Antibody variants against a Mesorhizobium DUF982 domain-containing protein

Target, a DUF982 domain-containing protein from Mesorhizobium (residues unprefixed): MARHWFYSPVPVSCERAGMCYHVNNVERAAEELLKWTKRGPKWNYAVRICMACLADQMPTQEARKAFESAANEEGMFLTPS

Starting antibody Fv (heavy chain H: and light chain L:, each numbered sequentially): VH: EVQLVQSGAEVKKPGSSVKVSCKASGGSSRIYLVSWVRQAPGQGLEWMGGIHPIFDITNYAQKFQGRVTITADESTSTAYMELSSLRSEDTAVYYCARMGLGISGNSTPSWGQGTLVTVSS VL: NFMLTQPHSVSESPGKTVTISCTRSSGNIGDYSVYWYQQRPGSAPTTVIYRNDQRPSGVPDRFSGSIDSSSNSASLTISGLKTEDEADYYCQSGDSENKEYVFGGGTKLTVL

A model of the two together, with the target as the first chain:
């Protein structure tokens, strides 16, 4: 089954046991967004962009950018700081 | 495989409203899109709007903004489209179409049988 | 907003091949998936191509879809035409800016 694959995975949350979960497609990103609780501005945008991408109405890389921002907002995105 | 069954035909007077239902059976995806599409007699297909029920996201074609309301009830797997301030040019067959979008989704749109709405005095 | 332009009608003999075009007026057709629907008289549409070139289960392999970025168009190709292929055909694509979907005007296929 063809999915909307990211060029590179987005690492998210290692809260449990210090293990990172990698999100490498829009379908998985949408499932992760459902689990998140802050649901701020970046989450709302990511949901809309990911839904458009899943309906084949938005480039996959735009969904990756939006999801990455939402992960940061939720405190889940692991970036060097 | 998703099967969509729509409510029956309706005859309405100008200025009133109509609400058409679309009940799904089958389908395993939690993430899906339901679109509403109409077709006036002898005309092509026209997208009216759609809903992603799991996120409660609606989008409407600009032409129908302000007159159309699309909702969904996940517990009954039923989507609804309500069109208000009806005019004679709103006489059409109204279709729902559903597409699975999640991990296990089937991206092939399934279509309901259509609901004829006739607006006449 | 954008438009999808299809020929009003096409015709061809049984056993031959027909191609129905769908040209996008703005934005890159390759950035959005194209869907193709068949509608026989008096019936609801059915999907014959999704995601540019994918066939749903039960759709014959003589139906194929393609994208041409240079002409900014999509094509539905039906080979080995049969009389039951006589129908209206619609393309559909989307617009990320306005969150809308657009149908082409439809093409009546006649099989002589």
């Amino acid at each position: 089954m063809a999915r909307h694959w990211f060029y590179s995975p987005v690492p998210v949350s290692c809260e449990r046991a210090g293990m990172c979960y990698h999100v490498n497609n829009v379908e998985r990103a949408a499932e992760e967004l459902l689990k998140w609780t802050k649901r701020g501005p970046k989450w709302n945008y990511a949901v809309r962009i990911c839904m458009a991408c899943l309906a084949d109405q938005m480039p996959t890389q735009e969904a990756r950018k939006a999801f990455e921002s939402a992960a940061n907002e939720e405190g889940m995105f692991l970036t060097p700081s | 495989e998703v099967q969509l069954v729509q409510s029956g035909a309706e005859v309405k007077k100008p200025g009133s409203s109509v609400k058409v239902s679309c009940k799904a059976s089958g389908g395993s995806s939690r993430i899906y899109l339901v679109s509403w599409v109409r077709q006036a007699p002898g005309q092509g297909l026209e997208w009216m709007g759609g809903i992603h029920p799991i996120f409660d996201i609606t989008n409407y074609a600009q032409k129908f903004q302000g007159r159309v309301t699309i909702t969904a009830d996940e517990s009954t797997s039923t989507a609804y489209m309500e069109l208000s301030s009806l005019r004679s040019e709103d006489t059409a067959v109204y279709y729902c179409a559903r597409m699975g979008l999640g991990i296990s989704g089937n991206s092939t749109p399934s279509w309901g049988q259509g609901t004829l709405v006739t607006v006449s005095s | 907003n954008f438009m999808l332009t299809q020929p009003h009608s096409v015709s061809e003999s049984p056993g031959k091949t027909v191609t129905i075009s769908c040209t996008r007026s703005s934005g890159n057709i390759g950035d959005y998936s194209v869907y193709w629907y068949q509608q026989r008289p008096g019936s609801a549409p059915t999907t014959v191509i999704y995601r540019n070139d994918q066939r749903p289960s039960g759709v014959p392999d003589r139906f194929s879809g393609s994208i041409d970025s240079s002409s900014n168009s999509a094509s539905l190709t039906i080979s080995g035409l049969k009389t039951e292929d006589e129908a209206d055909y619609y393309c559909q694509s989307g617009d990320s800016e306005n969150k809308e979907y657009v149908f082409g005007g439809g093409t009546k296929l006649t099989v002589l």

Every structure and binding outcome here comes from computation, and none has been measured.

1. What does L:Ser93Asp do to the strength of the complex? It is predicted to weaken it. In the parent, meaning the best design so far, L:Ser93 sits in CDR-L3 and only grazes Gln57 in a target loop. The mutant cannot be placed reliably on the target. Aspartate adds a charge that is costly to shield from water, which may be the difficulty so close to the interface.

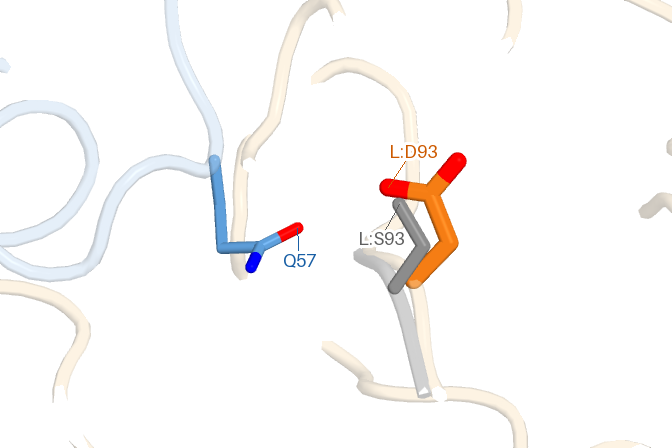
L:Ser93Asp is overlaid on the parent's pose, with the old side chain in gray, the new one in orange and target Gln57 in blue. Here and below, any dashes link polar atoms that lie close in one sampled model; the discussion ignores those that don't recur across predictions.

2. In what direction, if any, would L:Gly94Leu move binding to the target? Downward, according to the prediction. L:Gly94 in CDR-L3 hydrogen-bonds to Gln57 through its backbone, while the leucine mutant has no dependable bound arrangement. Glycine's small size and backbone freedom may be what let this loop approach the target properly.

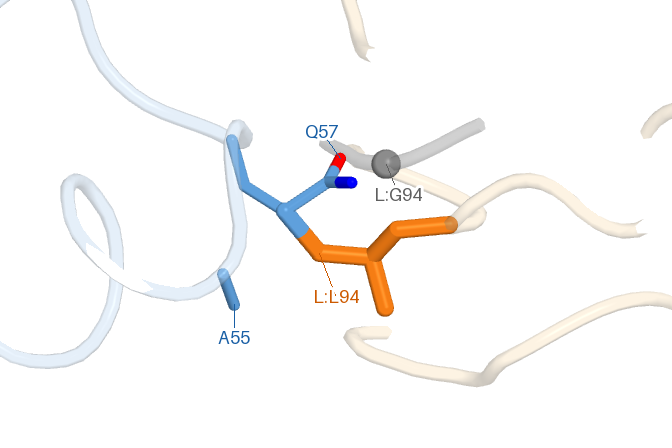
L:Gly94Leu is shown with target Ala55 and Gln57.

3. Following H:Ile103Tyr, how does the binder compare with the parent? It is predicted to bind worse. H:Ile103 in CDR-H3 rests against Glu27, Arg28 and Glu31, charged residues whose carbon stems can still offer a nonpolar surface. A tyrosine ring may be too bulky for that surface, although the mutant's position is too uncertain to show this.

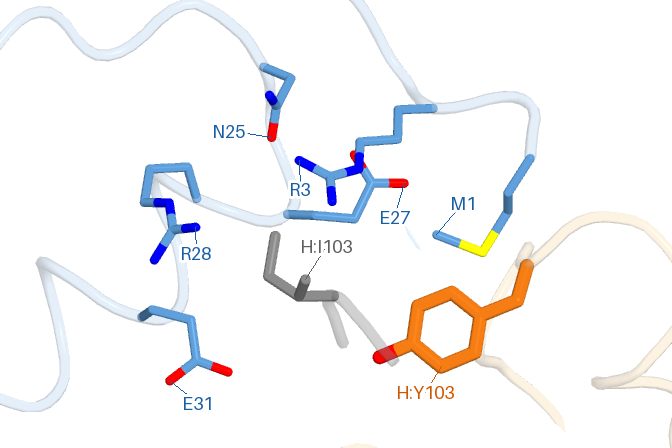
H:Ile103Tyr is overlaid on the parent's pose near target Met1, Arg3, Glu27, Arg28 and Glu31.

4. Is the H:Phe55Tyr mutant a poorer binder than the parent? Yes, it is modelled as a poorer one. H:Phe55 in CDR-H2 nestles against Leu34, Trp43, Val47 and Met51, a hydrophobic patch on the target's helices. With tyrosine, no convincing complex emerges. The only addition is a hydroxyl, so the patch seems to prefer a wholly nonpolar ring.

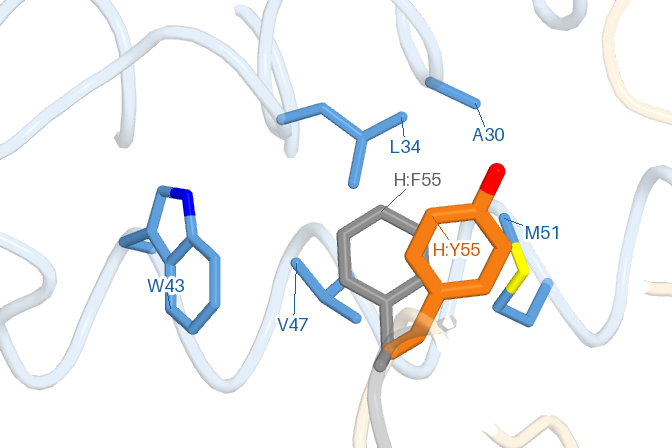
H:Phe55Tyr is superimposed on the parent's pose among target Ala30, Leu34, Trp43, Val47 and Met51.

5. Does H:Gly105Phe affect how the binder binds the target? It seems to: predicted binding weakens. H:Gly105 in CDR-H3 just brushes Met1, and the mutant's placement is unreliable. So faint a contact explains little, but a large ring could crowd the interface or reshape the loop.

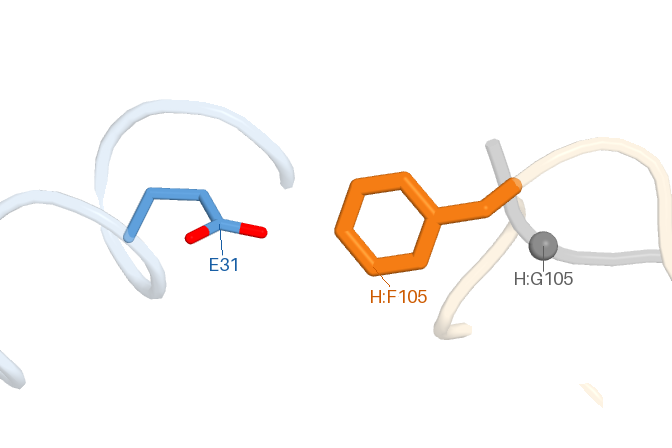
H:Gly105Phe is laid over the parent's pose beside target Glu31.

6. If we introduce H:Met99Ile, should we expect the binder to improve? Yes, a large improvement is expected. H:Met99 in CDR-H3 leans on Ala55, whereas isoleucine makes no lasting contact with the target. Elsewhere, L:Ser96 trades its packing against Met58 for a hydrogen bond to the Gln57 backbone. These changes do not readily explain so large a gain, which may come indirectly through loop shape. This mutant becomes the parent.

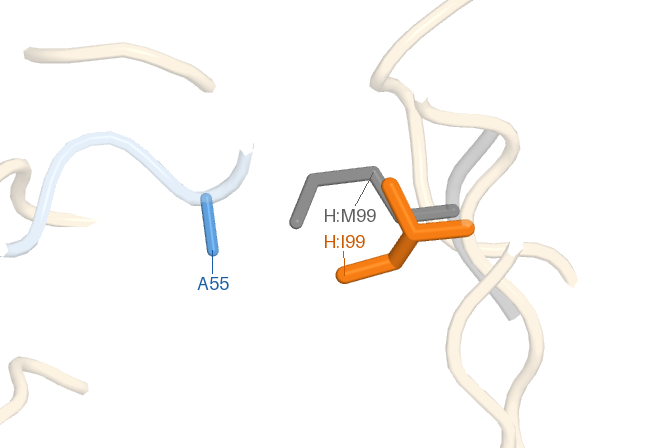
H:Met99Ile is shown with target Ala55.

7. What do H:Ile99Met, H:Ser107Gly and L:Lys99Leu together do to the strength of the complex? They are predicted to strengthen it. Neither CDR-H3 position, H:99 or H:107, touches the target consistently before or after. In CDR-L3, L:Lys99 grazes Arg48, while leucine lightly reaches Arg48, Ala52 and Met58. L:Ser96 returns to Met58 and gives up its bond to the Gln57 backbone, and L:Arg51 stops packing against Asp56. Removing a positive charge beside Arg48 plausibly helps, but this mutant alone cannot assign the credit. All three substitutions carry forward, restoring methionine at H:99.

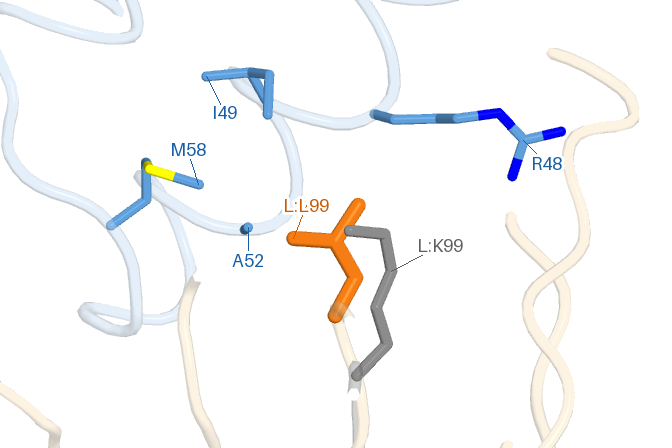
L:Lys99Leu is shown with target Arg48, Ile49, Ala52 and Met58.

8. In what direction, if any, would L:Gly94Glu move binding? Sharply downward in the prediction. L:Gly94 touches Gln57 only lightly in this parent, and the glutamate mutant finds no trustworthy position on the target. Since both a nonpolar and an acidic replacement fare poorly, the likely problem is the loss of glycine itself, with charge perhaps adding to the cost.

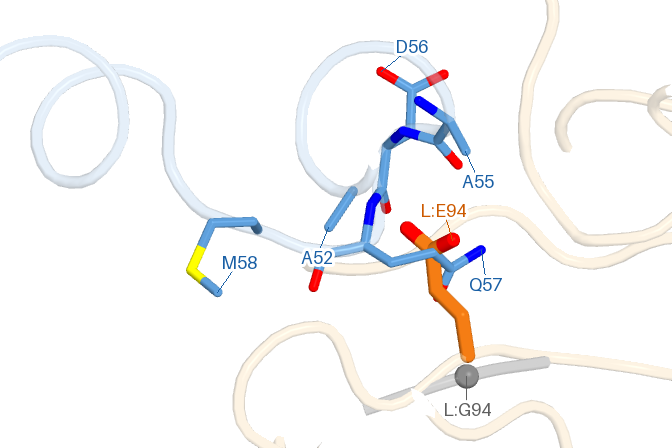
L:Gly94Glu is overlaid on the parent's pose near target Ala52, Ala55, Asp56, Gln57 and Met58.

9. Following H:Ile54Leu, H:Phe55Asp and L:Tyr32Phe, how does the binder compare with the parent? It is predicted to bind far worse. In the parent's CDR-H2, H:Ile54 meets Leu34, and H:Phe55 covers Leu33, Leu34, Trp43, Val47 and Met51. L:Tyr32 in CDR-L1 lies against Gln57. The mutant yields no reliable complex. Putting aspartate into a hydrophobic patch is the chief suspect on chemical grounds, though its effect cannot be separated from the milder substitutions.

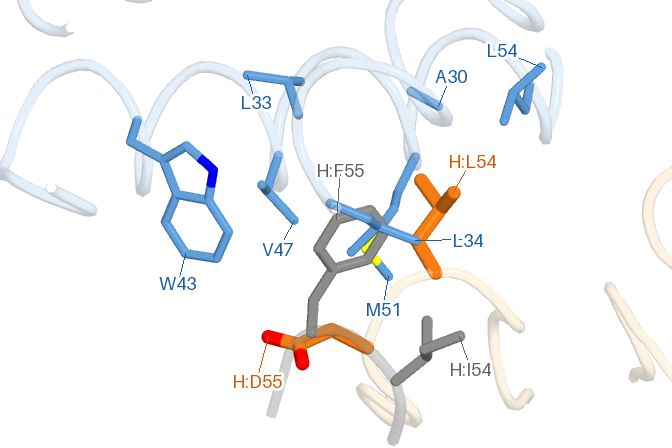
H:Phe55Asp and H:Ile54Leu are shown with target residues including Leu33, Leu34, Trp43, Val47 and Met51.

10. Is the mutant with H:Ser29Phe, H:His52Tyr and H:Met99Leu a poorer binder than the parent? Yes, far poorer as modelled. H:29 in CDR-H1 and H:99 have no persistent target contact in either design, and tyrosine at H:52 in CDR-H2 lies against Met51 as histidine does. The losses appear elsewhere: H:Ile31 leaves Ala30 and Met51, and H:Leu101 leaves Leu54. The new side chains may disturb neighbouring hydrophobic packing, but no single one can be blamed.

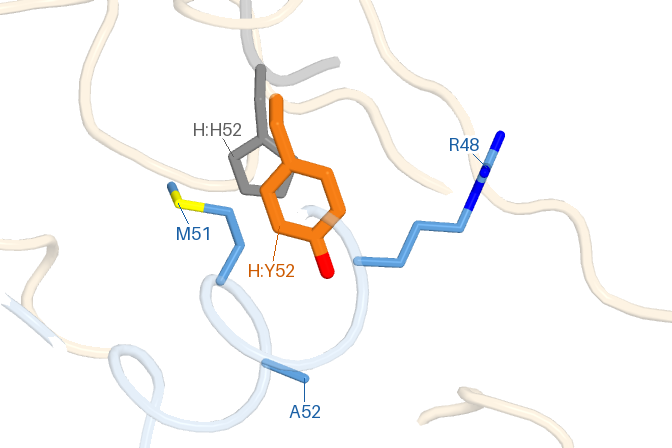
H:His52Tyr is shown with target Arg48, Met51 and Ala52.

11. Does L:Tyr32Gln affect how the binder binds the target? It seems to: computed binding improves. Glutamine rests against Gln57 just as tyrosine does, while L:Arg51 regains its packing against Asp56 and L:Leu99 settles onto Arg48. A slimmer, flexible polar side chain may let the light chain sit more snugly along this polar loop. The substitution is kept in the new parent.

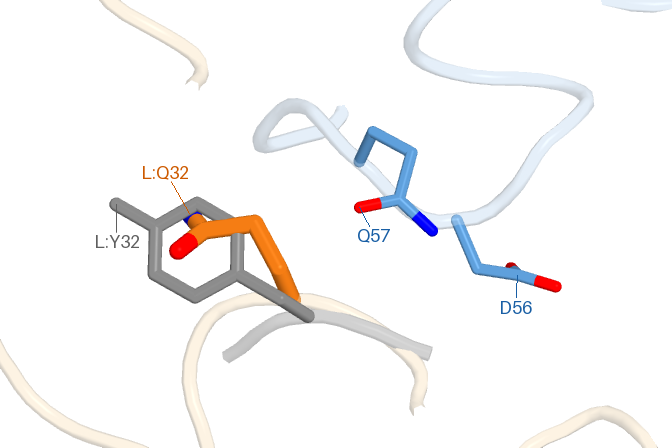
L:Tyr32Gln is shown with target Asp56 and Gln57.

12. If we introduce L:Tyr35Glu, should we expect the binder to improve? No, expect a steep decline. L:Tyr35 in CDR-L1 makes only glancing contact with Ala55 and Gln57, yet the mutant has no well-defined binding position. In the starting design this tyrosine hydrogen-bonds to Asp56, so glutamate may bring like charges together. Losing the ring could also remove support from the surrounding loops.

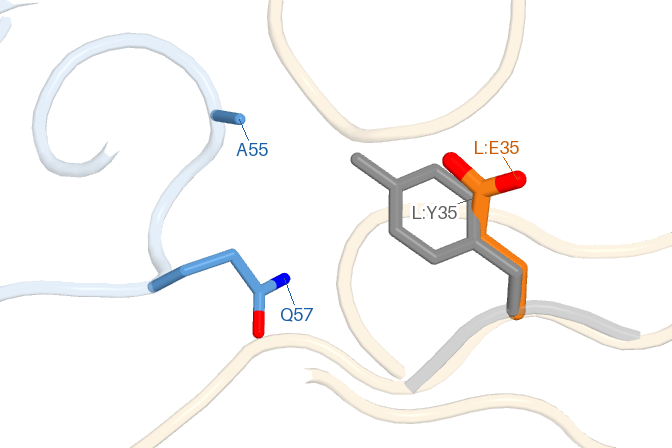
L:Tyr35Glu is superimposed on the parent's pose beside target Ala55 and Gln57.

13. What do H:Phe55Leu, H:Leu101Asp and L:Ser96Thr do to the strength of the complex? They are predicted to weaken it greatly. In the parent, H:Phe55 fills its hydrophobic patch, H:Leu101 in CDR-H3 presses against Leu54 and Ala55, and L:Ser96 in CDR-L3 meets Met58. The mutant cannot be positioned with confidence. Shrinking one nonpolar anchor and charging another could both hurt, though the share of each substitution is unknown.

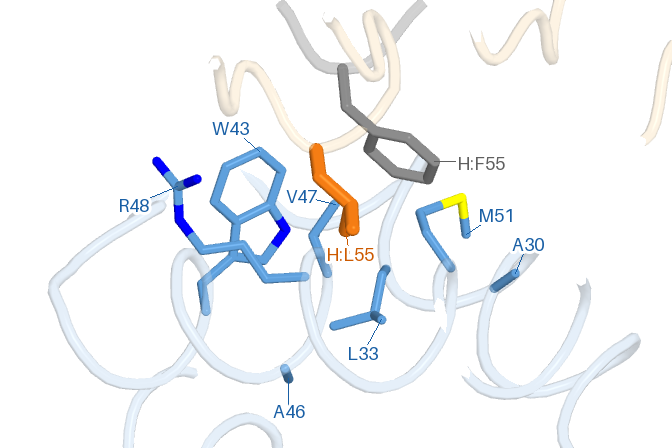
H:Phe55Leu is overlaid on the parent's pose among target residues including Leu33, Trp43, Val47 and Met51.

14. In what direction, if any, would H:His52Ile, H:Ile57Tyr and L:Gln32Ser move binding? Far downward, as computed. Isoleucine at H:52 keeps the Met51 contact. H:Ile57 in CDR-H2 lies against Trp43, Val47 and Arg48, whereas tyrosine meets Arg48 and Met51, and serine at L:32 merely skims Asp56 and Gln57. H:Ile31 loses Met51, and the hydrogen bonds from H:Thr58 and H:Asn59 to Arg48 disappear. New ones link the H:Leu101 and H:Gly105 backbones to Arg3, and L:Tyr35 to Asp56. These apparently fail to repay what the combined substitutions cost along the helical surface.

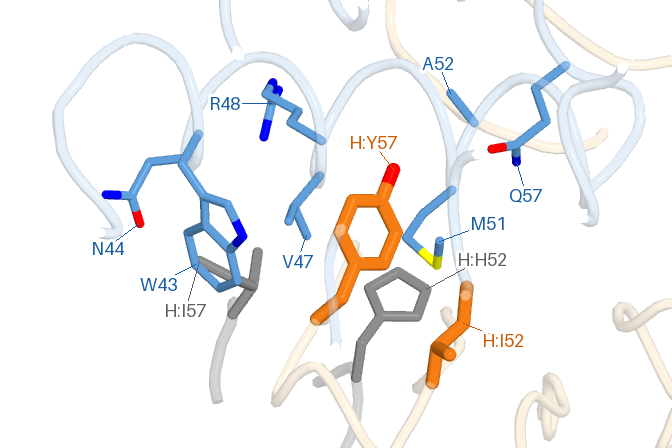
H:Ile57Tyr and H:His52Ile are shown with target residues including Trp43, Val47, Arg48 and Met51.

15. Following L:Gly94Tyr, how does the binder compare with the parent? Its predicted binding is much worse. Tyrosine does find packing against Ala52 and Gln57, but the backbone hydrogen bond from L:94 to Gln57 is gone. L:Tyr101 also loses Gln57, and L:Arg51 parts from Arg3, ending both a contact and a close pairing of like charges. As with leucine and glutamate, a side chain here seems to spoil the fit that glycine allows.

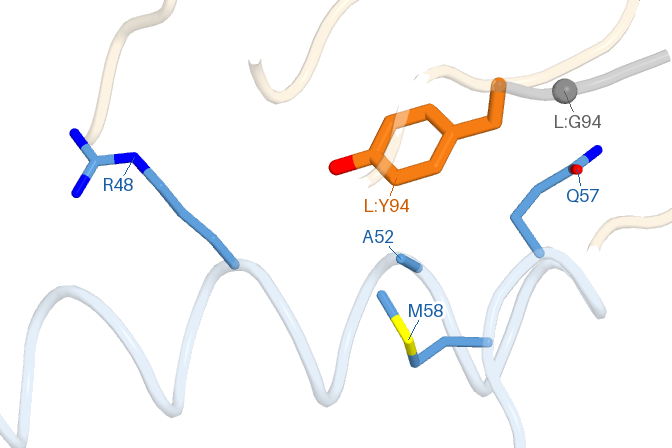
L:Gly94Tyr is shown with target Arg48, Ala52, Gln57 and Met58.

16. Is the H:Thr58Gln mutant a poorer binder than the parent? No, it is predicted to be about equivalent. Both residues hydrogen-bond to Arg48 through the CDR-H2 backbone, which probably explains why exchanging the side chain matters so little. The parent keeps threonine.

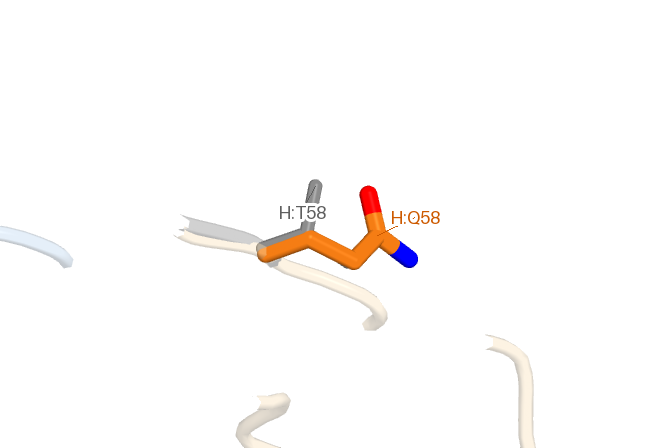
H:Thr58Gln is shown with no target residue near enough to be drawn.

17. Do H:Arg30Ala, H:Phe55Tyr and L:Ser93Gly affect how the binder binds the target? They seem to: modelled binding weakens. Alanine removes the salt bridge between H:Arg30 in CDR-H1 and Glu31. Tyrosine at H:55 hydrogen-bonds to the Ala30 backbone and keeps most of the ring's packing, but loses Leu33. Glycine at L:93 gives up a faint contact with Gln57, and L:Arg51 no longer packs against Asp56. H:Phe55Tyr is unfavorable alone in mutant 4, so it may contribute here, as may the missing salt bridge.

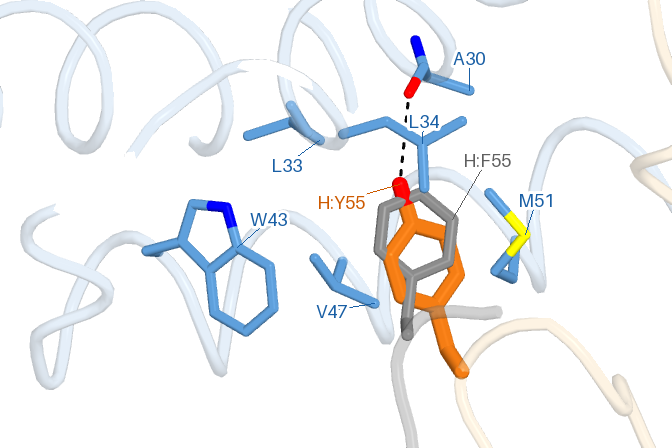
H:Phe55Tyr is shown with target Ala30, Leu33, Leu34, Trp43, Val47 and Met51.

18. If we introduce L:Leu99Lys, should we expect the binder to improve? No, expect a large decline. Leucine lies against Arg48, whereas lysine holds no stable contact and the antibody shifts on the target. H:Thr58 and H:Asn59 lose their hydrogen bonds to Arg48, and H:Phe55 loses Leu33. New contacts from L:Gln32 and L:Ser33 to Asp56, and from L:Arg51 to the Ala2 backbone, do not appear to compensate. This reversal isolates one substitution from mutant 7 and supports the idea that leucine suits Arg48's carbon stem while lysine repels its charge.

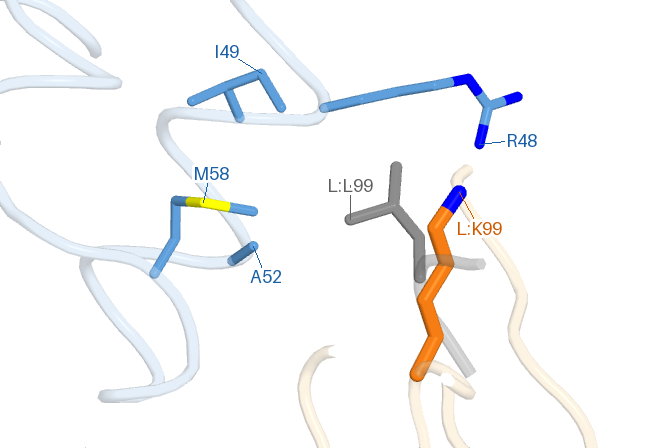
L:Leu99Lys is shown with target Arg48, Ile49, Ala52 and Met58.

The best design overall is mutant 11, which differs from the start by H:Ser107Gly, L:Tyr32Gln and L:Lys99Leu. It is predicted to bind far better than the start, and its interface is modelled with confidence.

Its sequence: VH: EVQLVQSGAEVKKPGSSVKVSCKASGGSSRIYLVSWVRQAPGQGLEWMGGIHPIFDITNYAQKFQGRVTITADESTSTAYMELSSLRSEDTAVYYCARMGLGISGNGTPSWGQGTLVTVSS VL: NFMLTQPHSVSESPGKTVTISCTRSSGNIGDQSVYWYQQRPGSAPTTVIYRNDQRPSGVPDRFSGSIDSSSNSASLTISGLKTEDEADYYCQSGDSENLEYVFGGGTKLTVL

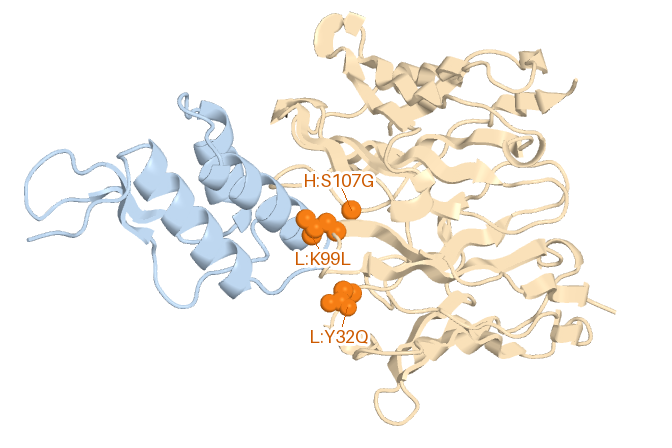
The whole final complex shows the target in pale blue and the binder in pale orange, with side chains that differ from the start as orange spheres.

What does this target want from a binder? The predictions favor nonpolar heavy-chain residues over its helices. H:Phe55 lies against Leu33, Leu34, Trp43, Val47 and Met51, accompanied by H:Ile31, H:His52, H:Ile54 and H:Ile57. H:Leu101 covers Leu54 and Ala55, H:Ile103 meets Glu27, and H:Arg30 pairs with Glu31. Around Arg48, the favored arrangement is an uncharged leucine at L:99, with hydrogen bonds from H:Asn59 and the backbone of H:58, where threonine and glutamine serve about equally. Along the loop from Asp56 to Met58, the predictions prefer glycine at L:94, glutamine over tyrosine at L:32, and a retained L:Tyr35.

They disfavor lysine beside Arg48, acidic residues at L:35, L:93 or L:94, and aromatic rings at H:103 or H:105. Every mutant that replaces H:Phe55 or L:Gly94 is predicted to bind worse, even when it gains a hydrogen bond or fresh packing.